Designing a minibinder against a FabZ family protein

The target was a 3-hydroxyacyl-ACP dehydratase FabZ family protein from Buchnera aphidicola.

Target sequence: MIFFFFGHFPKKYIFPGVLIVESIAQSSGFLLMYSKKNTAFSNKICGLTGIYKTSFINPVYPGDQMIVESYFKKELSGIYVFSGIVMVKKKIVCRSTISLALL

Starting binder sequence: MKIRIELDPAALLAGDATLTIEIDPDDDDDDDDRLRLVLVRRDGDPHAYAELGGRPLPATLTDDELTITDVD

Computed backbone of the complex, before any changes:
């Protein structure tokens, strides 16, 4: 598994919304692979197949601690749907529904 | 089934990261099935710690891969 969280971020900016959604996608992929009892997570790359209902409610600033939660919703024909929420200091900063497929 | 991750975006920007991850694969709140992970990157050196139901598990983290060995 390639952890996006260890990637390079260029500068001291508001944490981009696309990276917030990516954190939900990576978390969901982790959950999916663990539920399939995979022992080597990088061997199964989850592909993001859809971003559906997504709202960026509050910005994320440097120094914030993000809490990312993702819930498995359903599977249909190899597409796995997750509902994600990201919080900072008990405030919701993002809600998103995404889908993944195992590659 | 749910996952919860705590992370610090500023630490990610600095190249040193700590991720605390909890996975509850069932909705019955049984602590025996809860996976806890702490993933750390410091000076480019990744490290992982894992527990299943409070019992330590072998875990190996590289730049590209996390491996958790439960038993077999």
């Amino acid at each position: 598994m390639i952890f996006f969280f260890f990637g390079h971020f260029p500068k001291k900016y508001i944490f981009p919304g696309v990276l917030i959604v990516e954190s939900i996608a990576q978390s969901s992929g982790f959950l999916l692979m663990y539920s399939k009892k995979n022992t080597a997570f990088s061997n199964k790359i989850c592909g993001l197949t859809g971003i559906y209902k997504t709202s960026f409610i509050n910005p994320v600033y440097p120094g914030d601690q993000m809490i990312v939660e993702s819930y498995f919703k359903k599977e249909l024909s190899g597409i796995y749907v997750f509902s994600g929420i990201v919080m900072v200091k008990k405030k919701i900063v993002c809600r998103s529904t995404i889908s993944l497929a195992l590659l | 089934m749910k996952i919860r991750i705590e992370l610090d975006p500023a630490a990610l920007l600095a190249g040193d990261a700590t991720l605390t991850i909890e996975i509850d694969p069932d909705d019955d709140d049984d602590d025996d099935d809860r996976l806890r992970l702490v993933l750390v990157r410091r000076d480019g050196d990744p490290h992982a710690y894992a527990e299943l139901g409070g019992r330590p598990l072998p875990a190996t983290l590289t730049d590209d891969e996390l491996t958790i060995t439960d038993v077999d």

All structures and binding outcomes here were computed rather than measured, so experiments might disagree.

The predicted verdict on the binder mutations Leu35Tyr + Asp64Tyr was greatly reduced binding. Leu35 had rested against target Tyr34, while loop residue Asp64 had grazed target Ser42. The candidate could not be placed reliably, so any crowding by the larger rings remained conjecture.

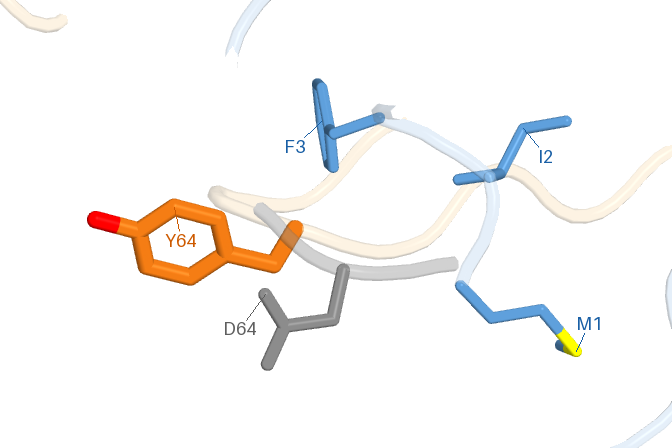
Asp64Tyr, with the old side chain gray, the new one orange, and target Met1, Ile2 and Phe3 blue. Only one of the repeated predictions is pictured each time, with dashes for its possible hydrogen bonds; the text goes by what most predictions agree on, which may be fewer bonds.

Given Leu12Thr + Glu65His, modelled binding dropped sharply. Helix residue Leu12 had touched target Phe5, and loop residue Glu65 had met target Ala40 and Ser42. No dependable complex emerged to show which mutation mattered.

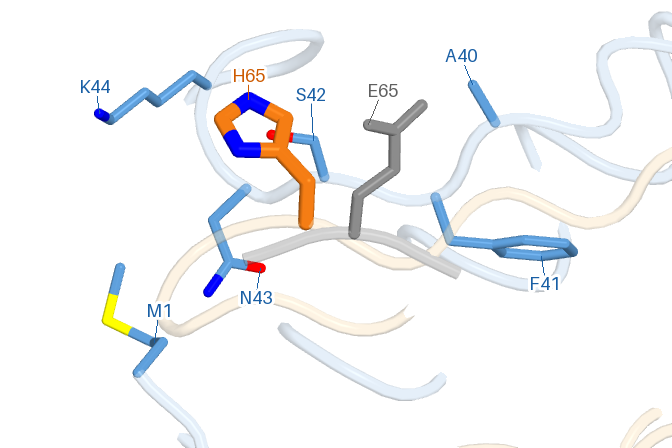
Glu65His with target residues including Ala40, Phe41 and Ser42.

Predicted binding by Ile3Met + Leu35Met fell far behind that of the starting design. Ile3, on the binder's first strand, had nestled among target Ser27, Phe30, Leu31 and Ser70. Flexible methionine may have fitted poorly there or beside target Tyr34, but its contacts were uncertain.

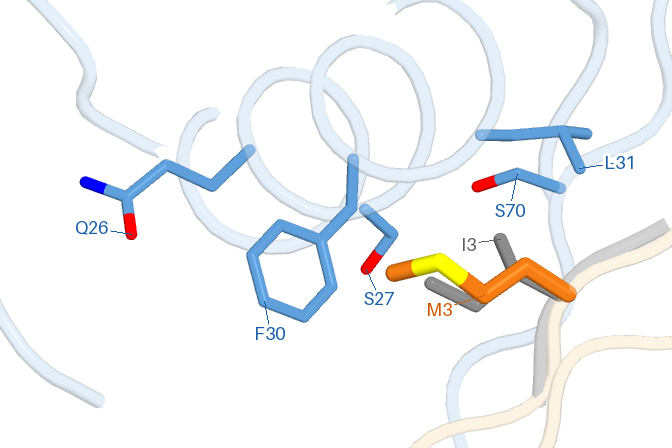
Ile3Met with target Gln26, Ser27, Phe30, Leu31 and Ser70.

The computed verdict on Leu19Met + Leu52Phe was reduced binding. Strand residues Leu19 and Leu52 had contacted target Phe5 and, faintly, Tyr34, respectively. Without a trustworthy arrangement for the candidate, the loss went unexplained.

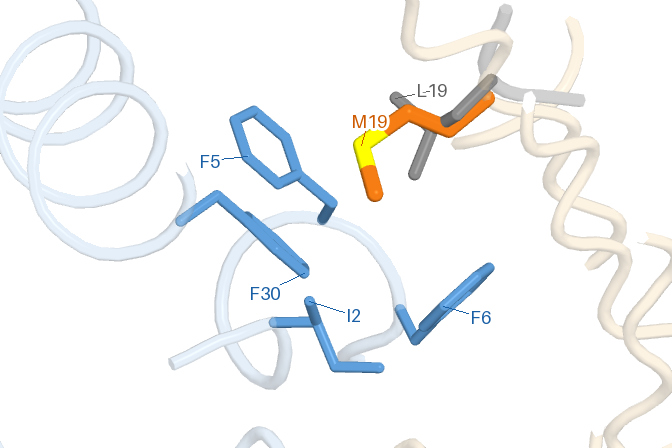
Leu19Met with target Ile2, Phe5, Phe6 and Phe30.

With Leu7Phe + Leu19Ile, predicted binding rose. On the first strand, Phe7 kept the packing and backbone hydrogen bond with target Met66, and exchanged target Phe5 and Gln65 for Ser23. Ile19 lost target Phe5, while binder Asp8 gained target Gly63. The ring may have better filled the space between the target's helix and strand. Both mutations entered the working design.

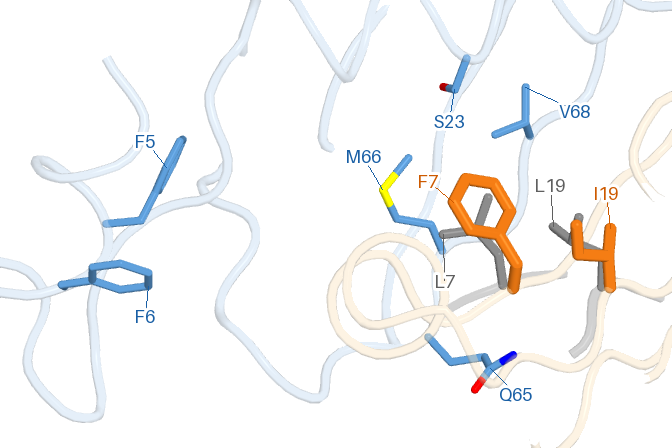
Leu7Phe + Leu19Ile with target residues including Phe5, Ser23 and Met66.

Modelled binding by Glu6Arg + Asp8Gln + Leu35Tyr + Val71Met trailed the working design's by far. The replaced residues had touched target Ile67, Gly63, Tyr34 and Thr39. No reliable placement was found, so changes in charge could not be separated from added bulk.

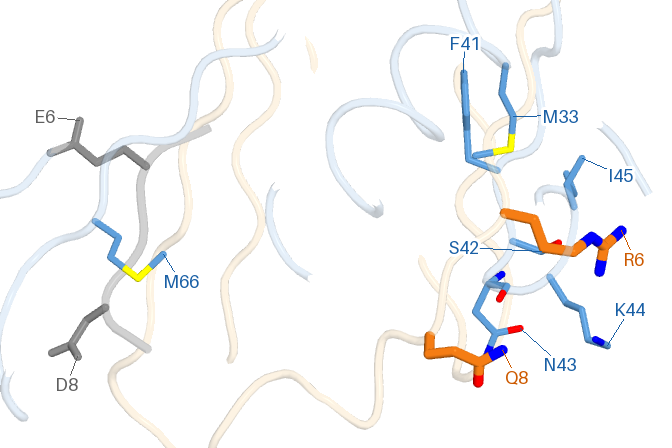
Glu6Arg + Asp8Gln, laid onto the earlier pose, with target residues including Ser42, Lys44 and Met66.

The predicted verdict on Ile5Met + Leu37Ile was improved binding. Met5 retained the contact with target Ser27 and the backbone hydrogen bond to target Val68, while binder Ile37 and Ile23 lost target Phe30. Unbranched methionine perhaps settled more easily against the helix, although the contacts did not explain the gain. Both mutations were carried forward.

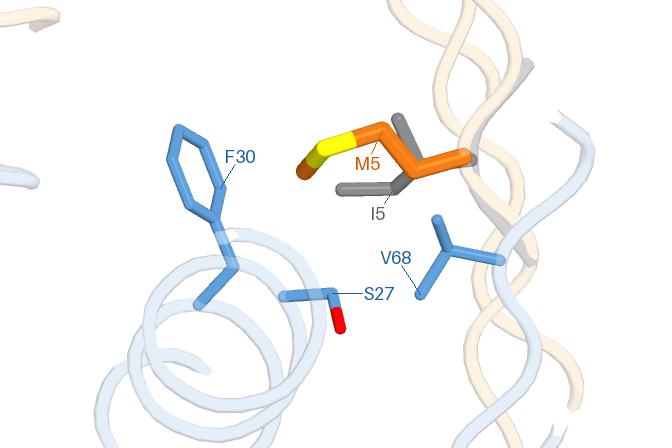
Ile5Met with target Ser27, Phe30 and Val68.

Given Asp64Ile + Leu66Val, computed binding dropped steeply. Asp64 had formed a salt bridge with target Lys44 and a backbone hydrogen bond to target Ser42. Leu66 had lain against target Phe30 and Phe41, pairing with the latter's backbone. The binder shifted and both positions disengaged, suggesting that the charge, leucine's reach, or both had anchored this edge.

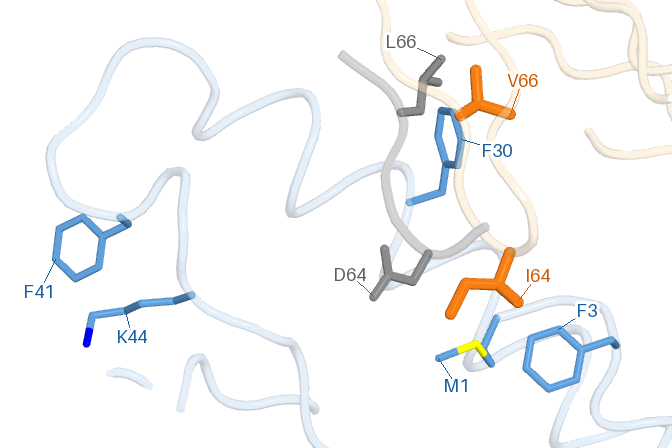
Asp64Ile + Leu66Val with target residues including Phe30, Phe41 and Lys44.

Predicted binding by Met5Pro + Glu6Val + Glu65Leu + Ile68Leu lagged far behind the working design's, and no convincing complex formed. Met5 had paired with the backbone of target Val68. Proline lacks an amide hydrogen and distorts strands, making it a plausible but unproven cause.

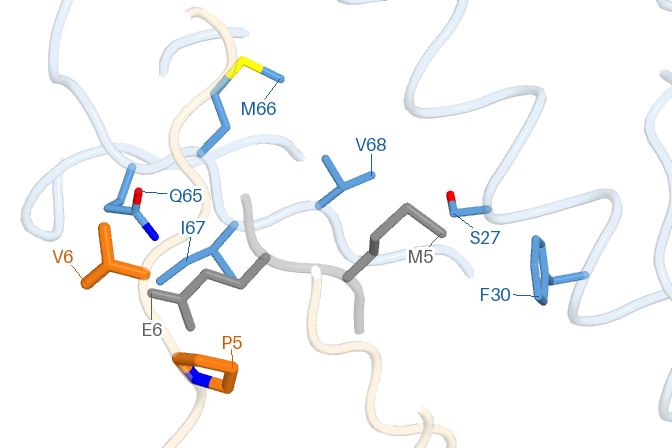
Met5Pro + Glu6Val, laid onto the earlier pose, with target residues including Ser27, Ile67 and Val68.

The modelled verdict on Pro58Arg + Thr67Val was essentially unchanged binding. Binder position 58 made no lasting contact either way. Val67 settled onto target Ala40 and Ile68 gained a hydrogen bond to target Thr39, but Leu66 lost target Phe30. These changes may have cancelled, and the candidate was set aside.

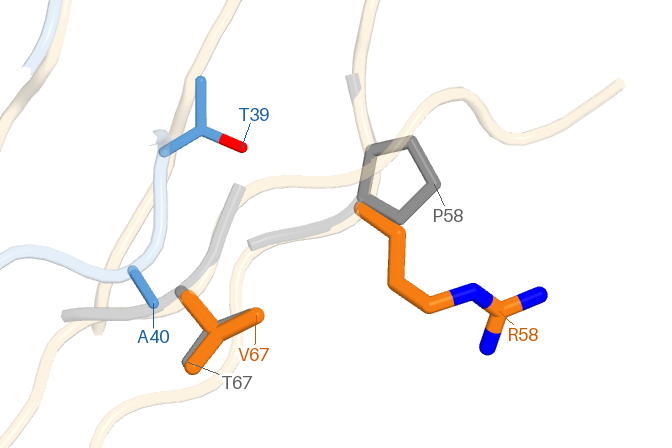
Pro58Arg + Thr67Val with target Thr39 and Ala40.

With Ile3Arg + Arg4Leu + Ile23Met + Leu66Glu, expected binding plunged. The mutations removed Arg4's salt bridge to target Glu69 and put charges at two hydrophobic positions that had faced target Phe30. Burying charge is costly, although the candidate's uncertain placement left that explanation tentative.

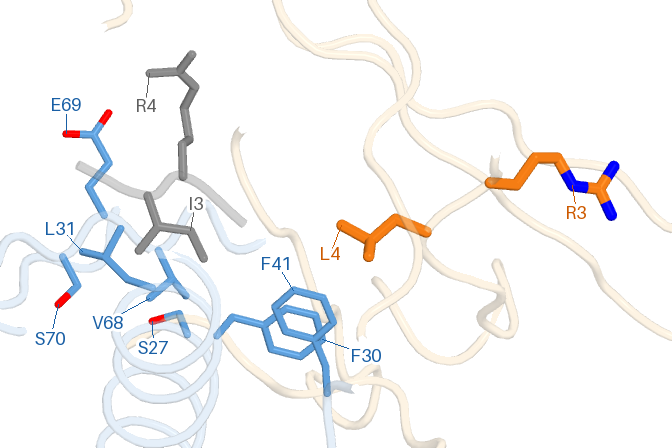
Ile3Arg + Arg4Leu, laid onto the earlier pose, with target residues including Phe30, Leu31 and Glu69.

Computed binding by Lys2Arg + Met5Glu + Asp64Gly + Leu66Ala trailed that of the working design. Arg2 leaned on target Tyr71, and Glu5 hydrogen-bonded to target Ser27. However, Gly64 lost target Ser42 and Lys44, and Ala66 only brushed target Thr39 and Phe41. Losses along this loop probably outweighed the new contacts.

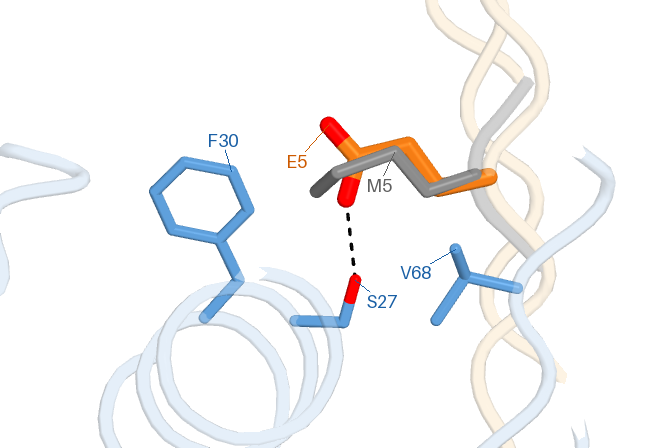
Met5Glu with target Ser27, Phe30 and Val68.

The predicted verdict on Ile3Ser + Ile68Thr was much weaker binding. Ser3 formed hydrogen bonds to target Ser27 but lost target Phe30, and Thr68 lost target Phe41. Both kept their backbone pairing, which suggested that small polar side chains could not replace hydrophobic contact with those rings.

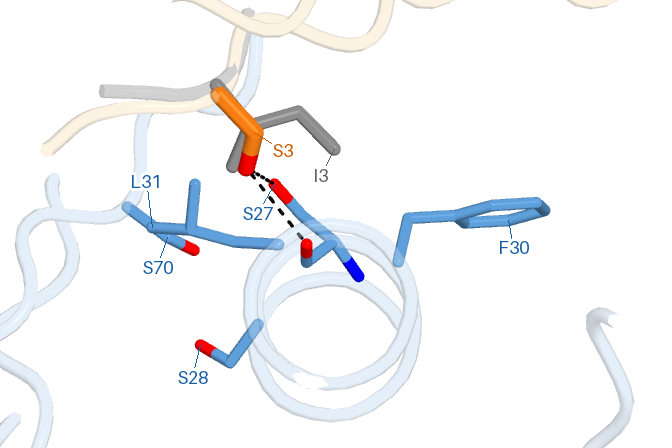
Ile3Ser with target Ser27, Ser28, Phe30, Leu31 and Ser70.

Given Met1Glu + Arg4Lys + Glu6Ile + Phe7Ile, modelled binding fell sharply. Glu1 lost target Tyr34 and Ser35, and Lys4, though still positive, lacked the salt bridge to target Glu69. Ile6 traded target Ile67 for Gln65, and Ile7 no longer reached target Ser23. Any of these could have contributed.

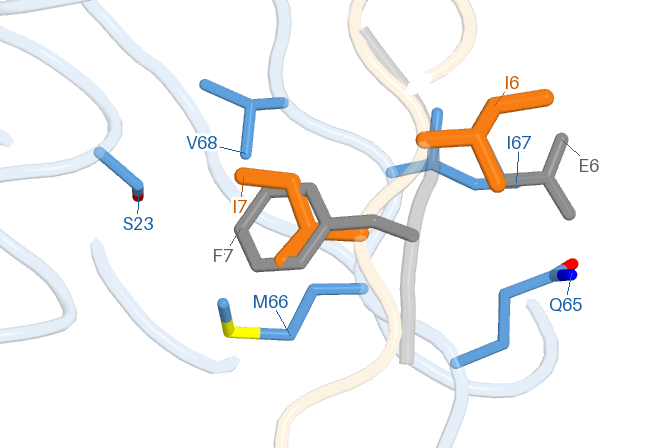
Glu6Ile + Phe7Ile with target Ser23 and Gln65 through Val68.

Predicted binding by Met1Glu + Phe7Tyr + Leu52Phe + Glu65Leu fell far short of the working design's. Tyr7 and Phe52 kept their predecessors' contacts, whereas Glu1 lost target Ser35 and Leu65 lost target Ser42. Placing a charge beside target Leu31, or a hydroxyl beside target Met66, may have been costly.

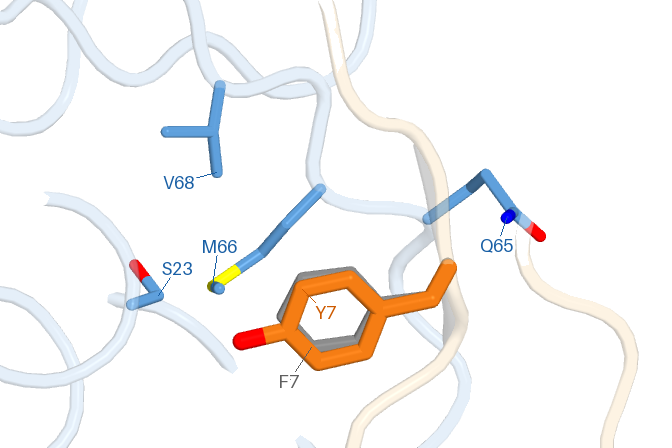
Phe7Tyr with target Ser23, Gln65, Met66 and Val68.

The computed verdict on Leu12Val + Leu39Ile + Glu65Ala + Thr67Val was improved binding. Binder positions 12 and 39 had no persistent contacts before or after. Ala65 kept target Ser42, while Val67 took over target Ala40. Ile68 and Val71 gained contacts with target Thr39, and Leu66 lost target Phe30. Since Thr67Val had brought no gain alongside Pro58Arg, the other mutations probably contributed. All four joined the working design.

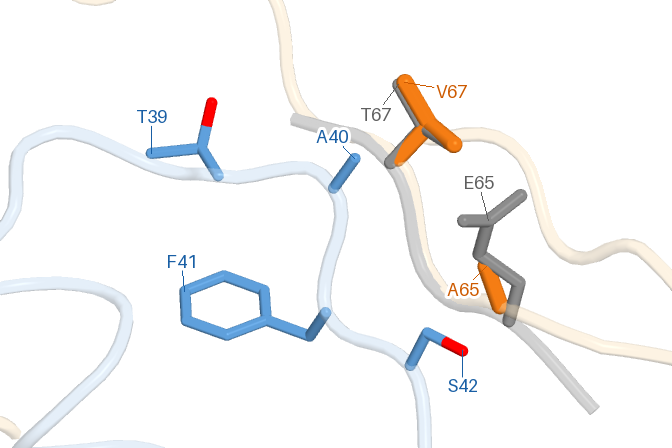
Glu65Ala + Thr67Val with target Thr39 through Ser42.

With Lys2Glu + Leu35Tyr, predicted binding dropped heavily. Lys2 had only skimmed the target, whereas Leu35 had sat against target Tyr34 and Phe41. Like the earlier Leu35Tyr candidates, this one had no dependable placement, implicating tyrosine although it was never tested alone.

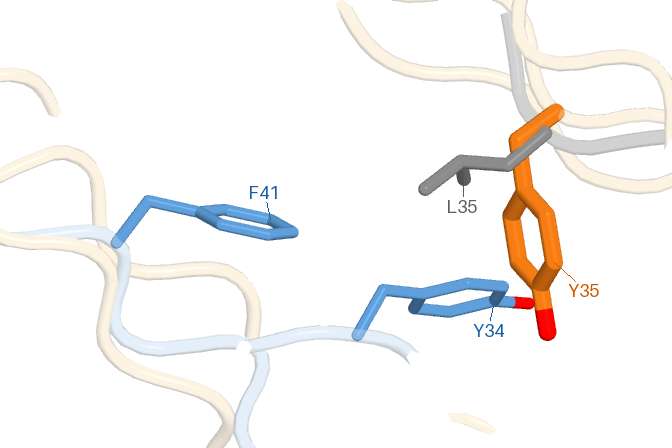
Leu35Tyr, laid onto the earlier pose, with target Tyr34 and Phe41.

Modelled binding by Ile3Val + Met5Tyr + His47Arg + Val71Ile was far below the working design's. Tyr5 added contacts with target Phe5, Gln26 and Val68, Ile71 reached target Tyr34, and Arg47 stayed unengaged. However, the shorter Val3 lost target Phe30, and binder Ala65 and Leu66 lost packing on target Ser42 and Phe41. The bulky ring may have unsettled the surrounding fit.

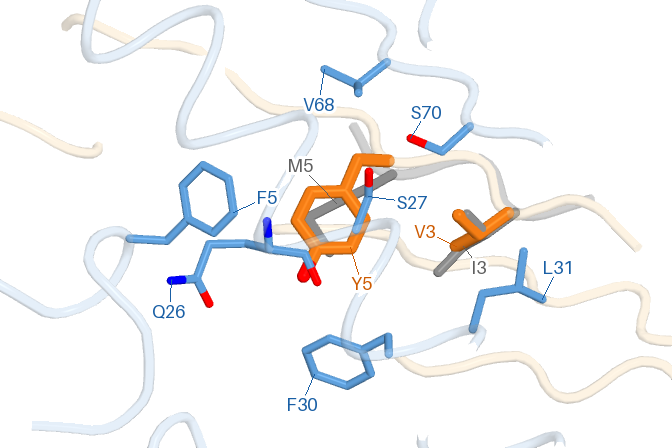
Ile3Val + Met5Tyr with target residues including Gln26, Ser27 and Phe30.

The predicted verdict on Phe7Tyr + Pro9Val + Ile21Val + Leu35Phe was greatly reduced binding. Tyr7 gained a hydrogen bond to target Gln26, Val9 paired with the backbone of target Asp64, and Phe35 kept leucine's partners. Val21 lost target Phe30, and binder Asp8 lost target Gly63. These losses, or the removal of proline's rigidity, perhaps outweighed the new bonds.

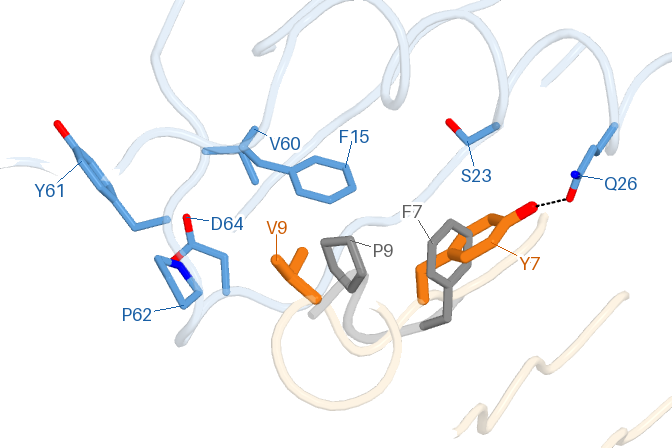
Phe7Tyr + Pro9Val with target residues including Phe15, Gln26 and Asp64.

The best design overall carried Ile5Met + Leu7Phe + Leu12Val + Leu19Ile + Leu37Ile + Leu39Ile + Glu65Ala + Thr67Val. Its interface was modelled confidently, and its predicted binding far surpassed that of the start.

Final binder sequence: MKIRMEFDPAAVLAGDATITIEIDPDDDDDDDDRLRIVIVRRDGDPHAYAELGGRPLPATLTDDALVITDVD

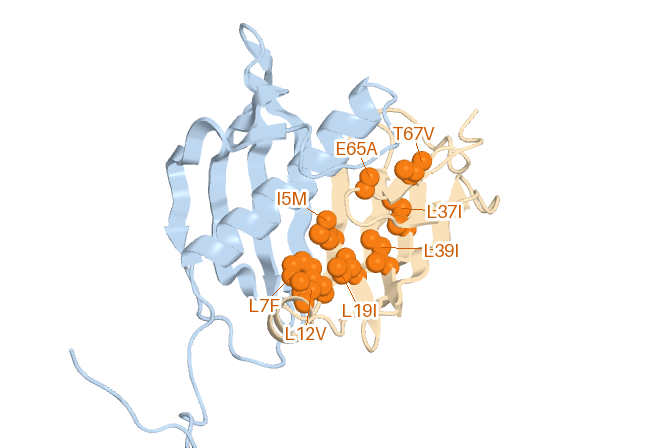
The final complex, with the target pale blue, the binder pale orange and the changed side chains as orange spheres.

The predictions favored a binder whose first strand paired, through positions 3, 5 and 7, with the backbone of target Ser70, Val68 and Met66. The preferred side chains there were hydrophobic and faced the target's helix: isoleucine at 3, methionine at 5 and phenylalanine at 7. Arg4 supplied a salt bridge to target Glu69, while the binder's nonpolar Met1, Ile21, Ile23 and Leu35 covered target Phe30, Leu31 and Tyr34.

Along the target loop from Thr39 to Lys44, the predictions favored acidic Asp64, small Ala65 and aliphatic Leu66, Val67 and Ile68 on the binder, with positions 66 and 68 providing backbone pairing. They disfavored candidates with glutamate at binder position 1, polar or smaller residues at 3, 66 or 68, proline at 5, tyrosine at 5 or 7, aromatic rings at 35, or either salt bridge removed. Because mutations always came in groups, these preferences remained inferences, but new hydrogen bonds repeatedly failed to rescue candidates that gave up hydrophobic packing.